Antibody Fv design against a Burkholderiales LprI domain protein

The target was the lysozyme inhibitor LprI N-terminal domain-containing protein from Burkholderiales.

Target sequence: MRQALFLSMLLAVTAASASALDDCRAQKQAEADIALCVETAQLRSTNHLRNLSNTTREAVSEETRSGKRRSRMREYRKLEARHVHERNTLCRKQTDPLERRACIADMNDAHAAELKRFME

Starting Fv, with its heavy chain (HC) and light chain (LC) each numbered sequentially: VH: QVQLVQSGAEVKKPGASVKVSCKASGYTFTSYYINWMRQAPGQGLEWMGWIDPGDGSTTYADKFQGRVTFTLDTSISTAYMELSRLRSDDTAVYYCARSGRIIRIFKYWGQGTLVTVSS VL: DVVMTQSPLSLPVTLGQPASISCRSSQSVVNSNGINLLHWYLQKPGQSPQLLIYLVDSRASGVPDRFSGSGSGTDFTLKISRVEAEDVGVYYCMQSVNNQSTFGQGTKLEIK

Predicted complex (target, then binder):
Amino acid sequence: MRQALFLSMLLAVTAASASALDDCRAQKQAEADIALCVETAQLRSTNHLRNLSNTTREAVSEETRSGKRRSRMREYRKLEARHVHERNTLCRKQTDPLERRACIADMNDAHAAELKRFME
Amino acid sequence: QVQLVQSGAEVKKPGASVKVSCKASGYTFTSYYINWMRQAPGQGLEWMGWIDPGDGSTTYADKFQGRVTFTLDTSISTAYMELSRLRSDDTAVYYCARSGRIIRIFKYWGQGTLVTVSS
Amino acid sequence: DVVMTQSPLSLPVTLGQPASISCRSSQSVVNSNGINLLHWYLQKPGQSPQLLIYLVDSRASGVPDRFSGSGSGTDFTLKISRVEAEDVGVYYCMQSVNNQSTFGQGTKLEIK
């Protein structure tokens, strides 16, 4: 079961992470090594999401009917804006920098999955 | 519902040609590639190439270059694969499948068309 | 051409046990945007192939979460956490870089 259920069962949608922080703590012992692991996860998730967003825009551009292409692009842009807003709102509340970086990594990974489903 | 329906089984002699049809429905035919694969009895999947119904452009796998031709009839949302100079080792089930241009996943497949090449 | 090599080619598994299938490409399957174009298909006995996992780790609609994919560059893995009887069939990896597509040889999963 994804940790998503932990955030809100009533909404059937959660931002609860498959948790870069938990993964890093399972793999690393020293605090400095855990911090590097989380920072790497954040950087990797950010780079992956940027590349996936580019690929998504290219795929939307394949639609030859201009009205449908514009509608799909508008939908894509709403998904991006919602992600950025939610990530900034939720992750900036984390006062611990390690937790904040892990939050960003997890939100980016969840959005990457959302973009892949959008392209399916 | 997206659907790809292929023509029926064929029996051919060596040296002949075969043309398999793939009729698409449930989506805008010109917005996605049609890919062709084959599978010899007891063997793995083999990609043969794709055609873009939007502009008629094609790409063929090297193994089939010069023997296979993909064509279209967009008025009936149908793609065709023609394989010439048939040999007994061309006996296989031939599949069509839809894909996008960038993310070329084959989510929707035809039911397959058995082509048997024998003397 | 990119050659896709699967291991093992035959995979007998006891019901309820995990299974793992390796796929290795002869060249990077990363597109110009840094995305690994690596996908997995399942062909159940007597059926057309069906999409299982796309873009390395994304499950297609209706695919149970006991299926997962991982890897990057040239080395990829499909895992089934607990094999069920309906998982019997032949698993294929496929790359789709540079307007070409190449399947692996297939891995036949059987219940022993």

All structures and binding effects described here were predicted by computer, and none was measured.

1. LC Tyr54Phe, a framework swap, gave a large predicted gain and became the running best. The tyrosine had rested against target Lys116 and Glu120 and hydrogen-bonded to the Lys116 backbone. Phenylalanine gave up that bond but kept the packing, while HC Ser31 settled against target Glu63. A buried hydroxyl has to shed its water, and here that may have cost more than the hydrogen bond returned.

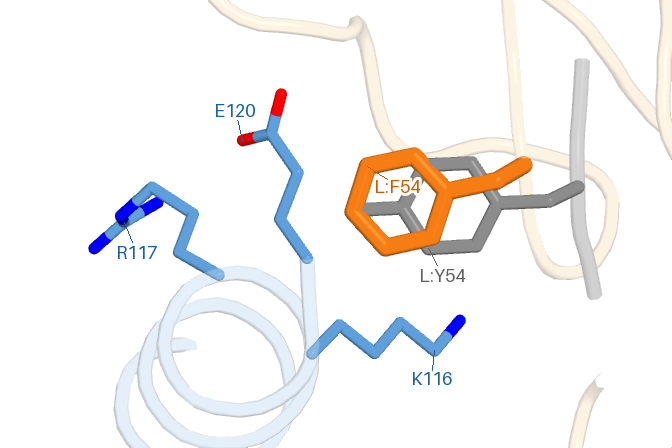
LC Tyr54Phe beside target Lys116, Arg117 and Glu120, with the old side chain in gray, the new one in orange and target residues in blue. Throughout, dashed lines are the polar contacts of just the one model drawn; the text counts only contacts that most of the models share.

2. HC Arg101Ile in CDR-H3 and LC Leu55Tyr in CDR-L2 were together predicted to diminish binding sharply, and both were dropped. The arginine had lain against target Glu62 and the leucine against target Lys116, each with backbone hydrogen bonding. The variant could not be placed reliably on the target, so its contacts were unknown. Either the lost positive charge or the added aromatic bulk could have been responsible.

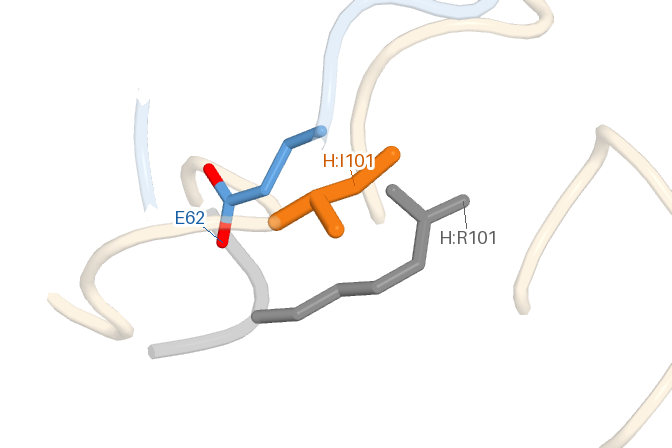
HC Arg101Ile near target Glu62, with the variant overlaid on the earlier design's pose.

3. LC Ser61Lys in CDR-L2 left predicted binding essentially unchanged and was not kept. The backbone hydrogen bond to target Glu120 survived, but the serine's side-chain bond went, and lysine formed no salt bridge in its place. HC Arg101 also lost its bond to the target Glu62 backbone. The serine hydroxyl therefore seemed dispensable.

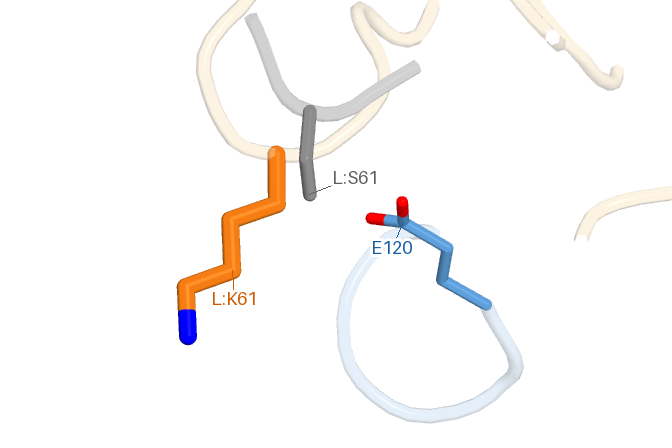
LC Ser61Lys next to target Glu120.

4. HC Ile102Val in CDR-H3 came out level in the prediction, so the running best stood. Like isoleucine, valine sat against target Glu58 and Glu62 and bonded to Glu62 through its backbone, and it also touched target Ala59. The smaller branched side chain apparently did much the same job on this helix.

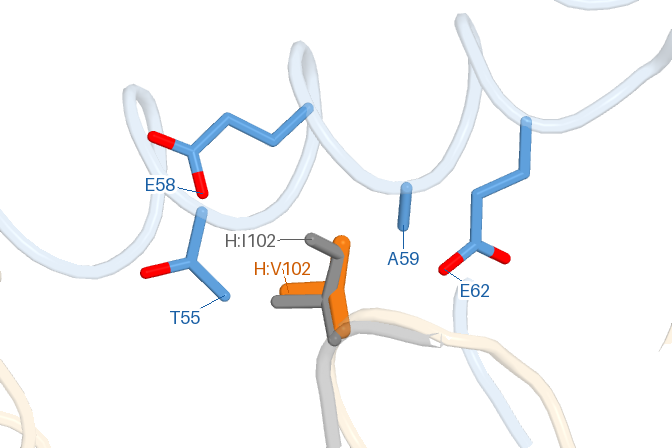
HC Ile102Val with target Thr55, Glu58, Ala59 and Glu62.

5. HC Ile105Gln in CDR-H3, paired with LC Asp57Phe in CDR-L2, produced a large predicted loss and was discarded. The isoleucine had leaned on target Glu120, and the aspartate had formed a salt bridge with target Lys116. No dependable arrangement of the new complex emerged. Removing the lysine's charge partner was a plausible cause, but its effect could not be separated from that of making HC 105 polar.

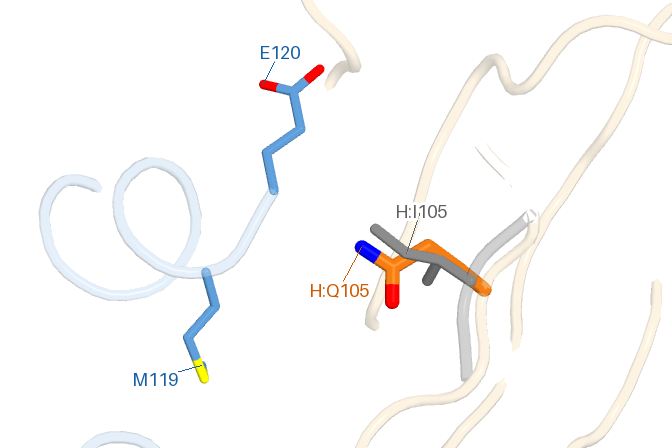
HC Ile105Gln near target Met119 and Glu120, with the variant superimposed on the earlier design's pose.

6. HC Ile102Ser with the reversion LC Phe54Tyr was predicted to bind worse, and neither swap was retained. Serine exchanged the packing against target Glu58 and Glu62 for a side-chain hydrogen bond to Glu62. Tyrosine kept the ring's contacts and added bonds to target Glu120 and the backbone of Lys116 and Arg117. The extra hydrogen bonding did not pay off. Trial 1 suggested that tyrosine could account for the loss, leaving the serine's effect unresolved.

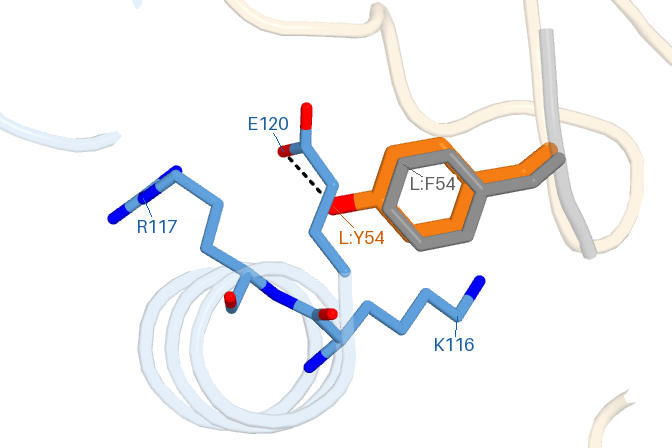
LC Phe54Tyr among target Lys116, Arg117 and Glu120.

7. LC Phe54Tyr combined with LC Ser58Val in CDR-L2 came out far behind in the prediction and was set aside. Both positions still touched target Lys116, and the tyrosine hydrogen-bonded to target Glu120, but LC Ser61 lost its bonds to that glutamate. The hydroxyl, the branched valine or both may have shifted how CDR-L2 met the target.

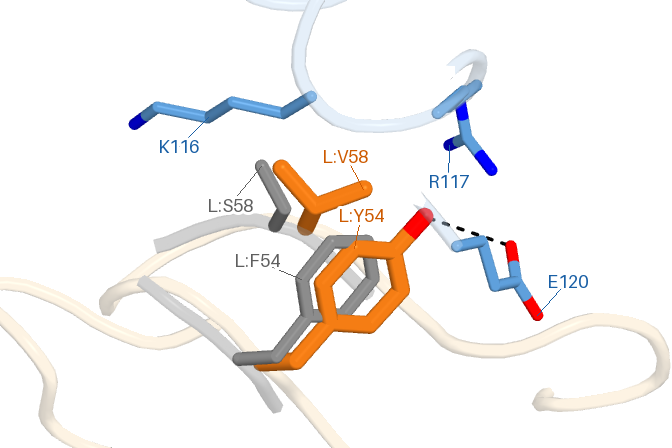
LC Phe54Tyr and LC Ser58Val with target Lys116, Arg117 and Glu120.

8. LC Asn33His in CDR-L1 was computed to be unfavorable, and asparagine stayed. Its small amide had hydrogen-bonded to target Thr55 and Glu58. Histidine preserved the Glu58 bond and the backbone bond to target Asn51, and its ring lay against Asn54, Thr55 and Glu58, but the bond to Thr55 disappeared. A compact polar group seemed to fit this part of the helix better than a larger ring.

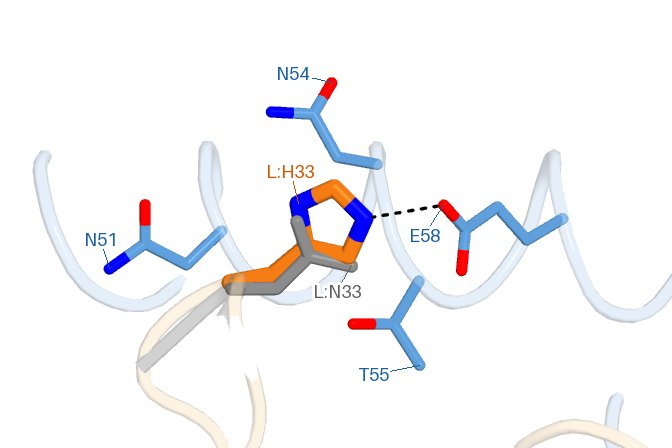
LC Asn33His facing target Asn51, Asn54, Thr55 and Glu58.

9. HC Gly100Arg and HC Ile102Val, both in CDR-H3, were predicted to boost binding and entered the running best. Glycine had only grazed target Glu62, whereas arginine lay against target Ala59 and hydrogen-bonded to the backbone of Ala59 and Phe118. Valine added contact with target Thr55 and Ala59. HC Ile105 shifted from target Glu120 to Met119, which LC Leu55 now also touched, while HC Arg101 lost its bond to the target Glu62 backbone and LC Asn33 its bond to Thr55. Since valine alone had been neutral, arginine probably supplied the gain, perhaps by bridging two helical stretches of the target.

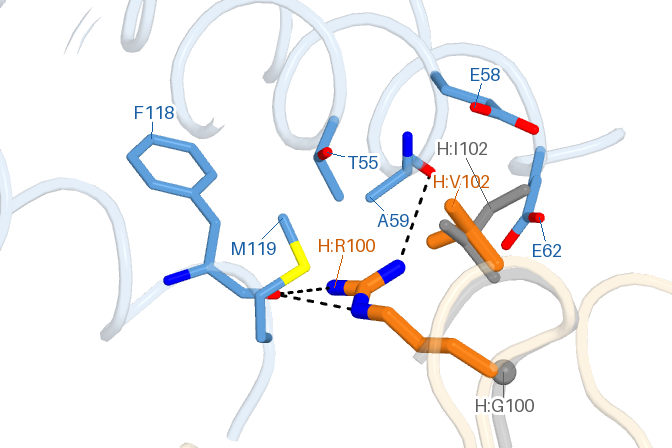
HC Gly100Arg and HC Ile102Val with target Thr55, Glu58, Ala59, Glu62, Phe118 and Met119.

10. LC Ser58Asp on its own caused a large predicted loss and was rejected. Aspartate rested against target Lys116 as serine had, with no salt bridge despite the opposite charges. HC Ile105 and LC Leu55 both lost touch with target Met119. A poorly paired carboxylate next to LC Asp57 may have been costly to accommodate, though the contacts did not fully explain so large a drop.

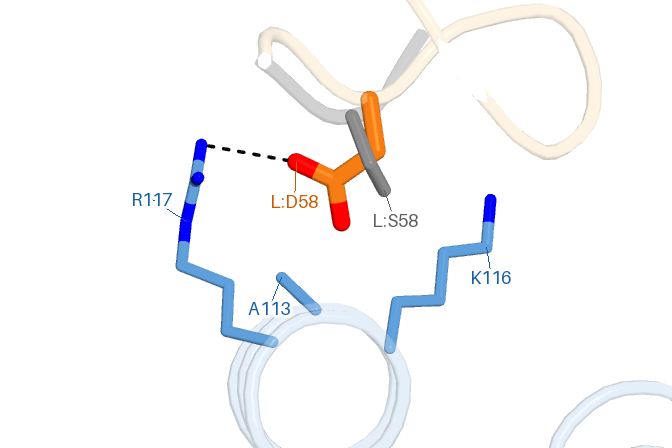
LC Ser58Asp near target Ala113, Lys116 and Arg117.

11. LC Arg59Pro in CDR-L2 made no appreciable difference to predicted binding and was not carried forward. The arginine had hydrogen-bonded to target Arg117 through its backbone, and proline made no consistent contact with the target. That bond seemed to contribute little.

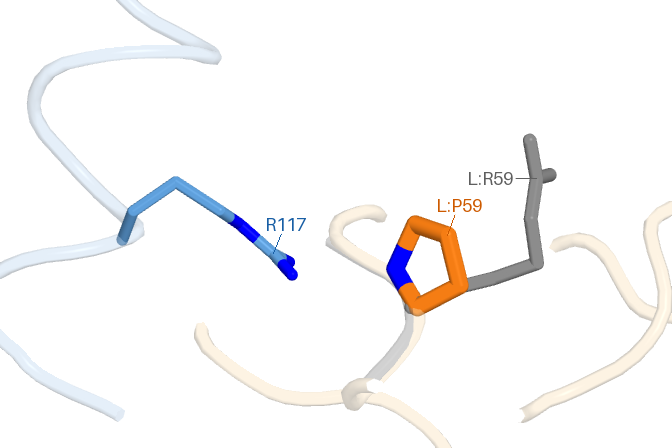
LC Arg59Pro beside target Arg117.

12. LC Phe54Tyr together with LC Ser58Asp was computed to be strongly unfavorable, leaving the running best unchanged. Phenylalanine had contacted target Lys116, Arg117 and Glu120, and serine had touched Lys116. The variant's position on the target was too uncertain for new contacts to be read. The result agreed with trials 1 and 10, where each incoming residue had been disfavored separately.

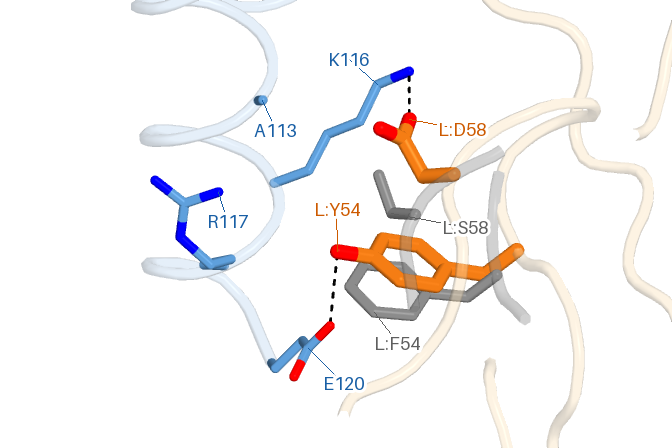
LC Phe54Tyr and LC Ser58Asp with target Ala113, Lys116, Arg117 and Glu120.

13. HC Val102Lys with LC Ser58Gly came out ahead in the prediction and became the running best. Lysine traded valine's packing for a salt bridge with target Glu58 and kept the backbone bond to Glu62, while glycine only brushed target Lys116. LC Asn33 regained bonds to target Thr55 and Glu58. HC Arg100 moved its hydrogen bonding from the backbone of target Ala59 and Phe118 to that of Met119, and HC Ile103 lost contact with Met119. Charge pairing on the acidic helix, extra room in CDR-L2 or both could have helped, as neither swap was tested alone.

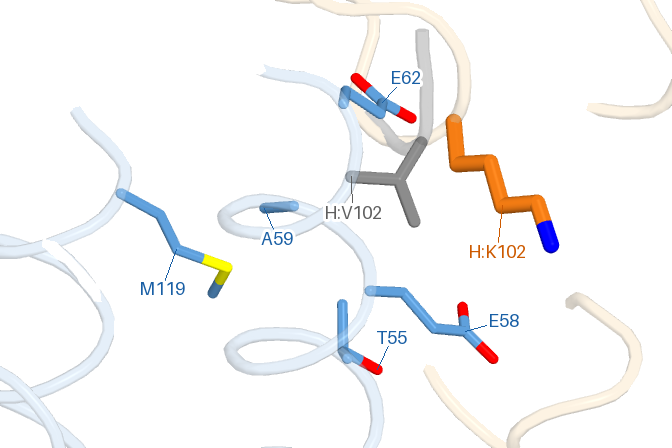
HC Val102Lys with target Thr55, Glu58, Ala59, Glu62 and Met119.

14. HC Thr28Ile in CDR-H1 was computed to be neutral, and threonine remained. Isoleucine gave up hydrogen bonds to target Glu63 and Lys68, stayed against Arg65 and added packing with Lys68. Either the nonpolar contact offset the lost bonds or this position mattered little.

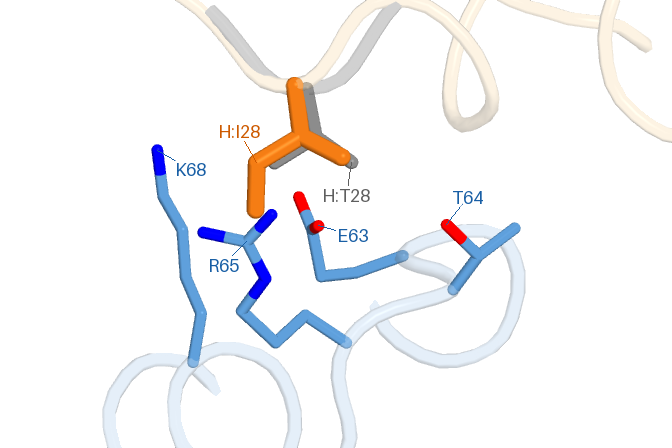
HC Thr28Ile near target Glu63, Thr64, Arg65 and Lys68.

15. HC Lys107Glu in CDR-H3 was predicted to diminish binding and was dropped. Lysine had lain along target Glu120 and formed a salt bridge with it, whereas glutamate hardly reached it. The salt bridge from HC Lys102 to target Glu58 and the bond from HC Thr28 to target Lys68 also vanished. Reversing the charge probably turned attraction into repulsion and unsettled other parts of the interface.

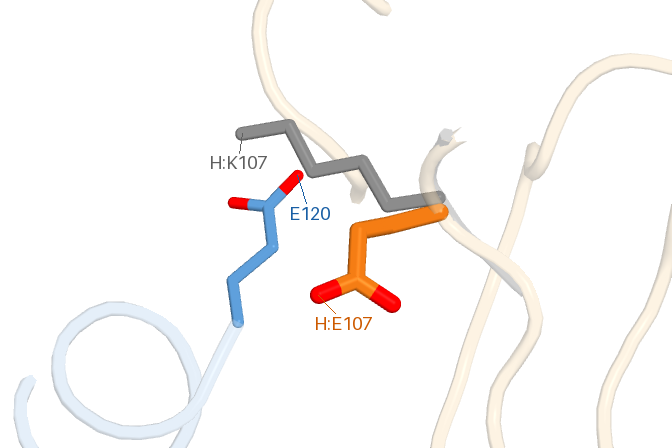
HC Lys107Glu opposite target Glu120.

16. HC Lys102Ile and LC Phe54Tyr, both returns to starting residues, gave a large predicted loss and were not adopted. Isoleucine replaced the salt bridge to target Glu58 with packing along Thr55, Glu58, Ala59 and Glu62, and HC Ile103 regained contact with target Met119. Tyrosine again bonded to the backbone of target Lys116 and Arg117. Given trial 1, it probably contributed to the loss, while the cost of removing lysine remained unknown.

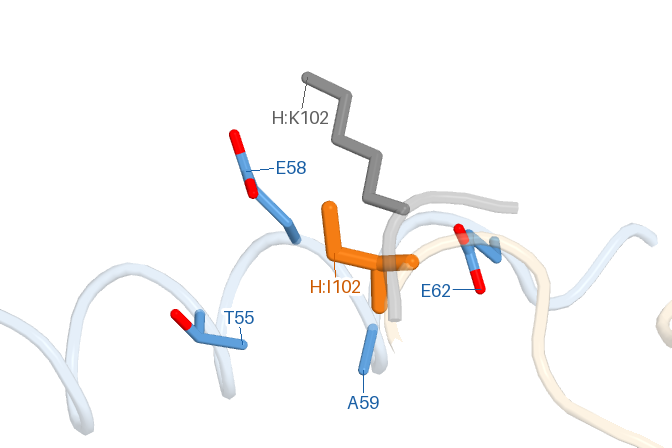
HC Lys102Ile alongside target Thr55, Glu58, Ala59 and Glu62.

The best design overall came from trial 13 and was predicted to bind far better than the start, with a confidently modelled interface. It carried HC Gly100Arg, HC Ile102Lys, LC Tyr54Phe and LC Ser58Gly.

Final sequence: VH: QVQLVQSGAEVKKPGASVKVSCKASGYTFTSYYINWMRQAPGQGLEWMGWIDPGDGSTTYADKFQGRVTFTLDTSISTAYMELSRLRSDDTAVYYCARSRRKIRIFKYWGQGTLVTVSS VL: DVVMTQSPLSLPVTLGQPASISCRSSQSVVNSNGINLLHWYLQKPGQSPQLLIFLVDGRASGVPDRFSGSGSGTDFTLKISRVEAEDVGVYYCMQSVNNQSTFGQGTKLEIK

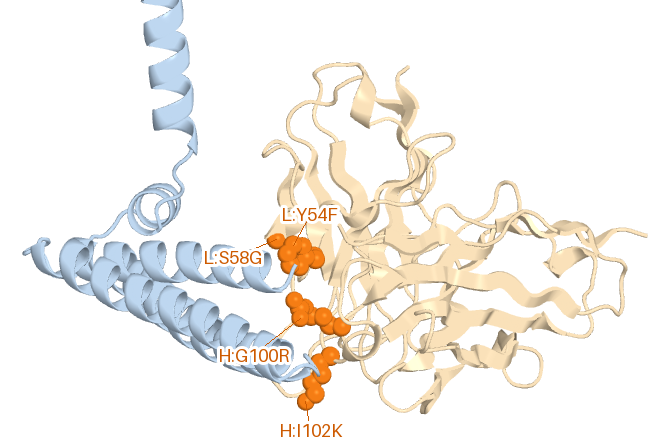
The whole final complex, with the target in pale blue, the binder in pale orange and side chains that differ from the start as orange spheres.

Along the target helix from Asn51 to Glu62, the predictions favored a positively charged CDR-H3. Arginine suited HC 100, where it reached across to the target backbone at Met119 despite the like charge of nearby Arg72. HC 102 accepted isoleucine or valine equally, and a lysine paired with target Glu58 was part of a further gain. LC 33 did better with a small amide than with histidine. HC Arg101, HC Ile103 and LC Ile35 supplied further packing, although their individual worth was not isolated.

From target Lys116 to Glu120, the clearest predicted preference was for an aromatic ring without a hydroxyl at LC 54. The favored designs also had a small, uncharged residue at LC 58, lysine at HC 107 for Glu120 and aspartate at LC 57 for Lys116. HC 28, LC 59 and LC 61 each tolerated the swap tried, without benefit.

The predictions argued against tyrosine at LC 54, histidine at LC 33 and acidic residues at LC 58 or HC 107. They also urged caution in replacing HC Arg101, HC Ile105, LC Leu55 or LC Asp57, though that evidence came only from paired swaps. Overall, they favored close packing around target Lys116 and well-placed positive partners for Glu58 and Glu120 over simply adding hydrogen bonds.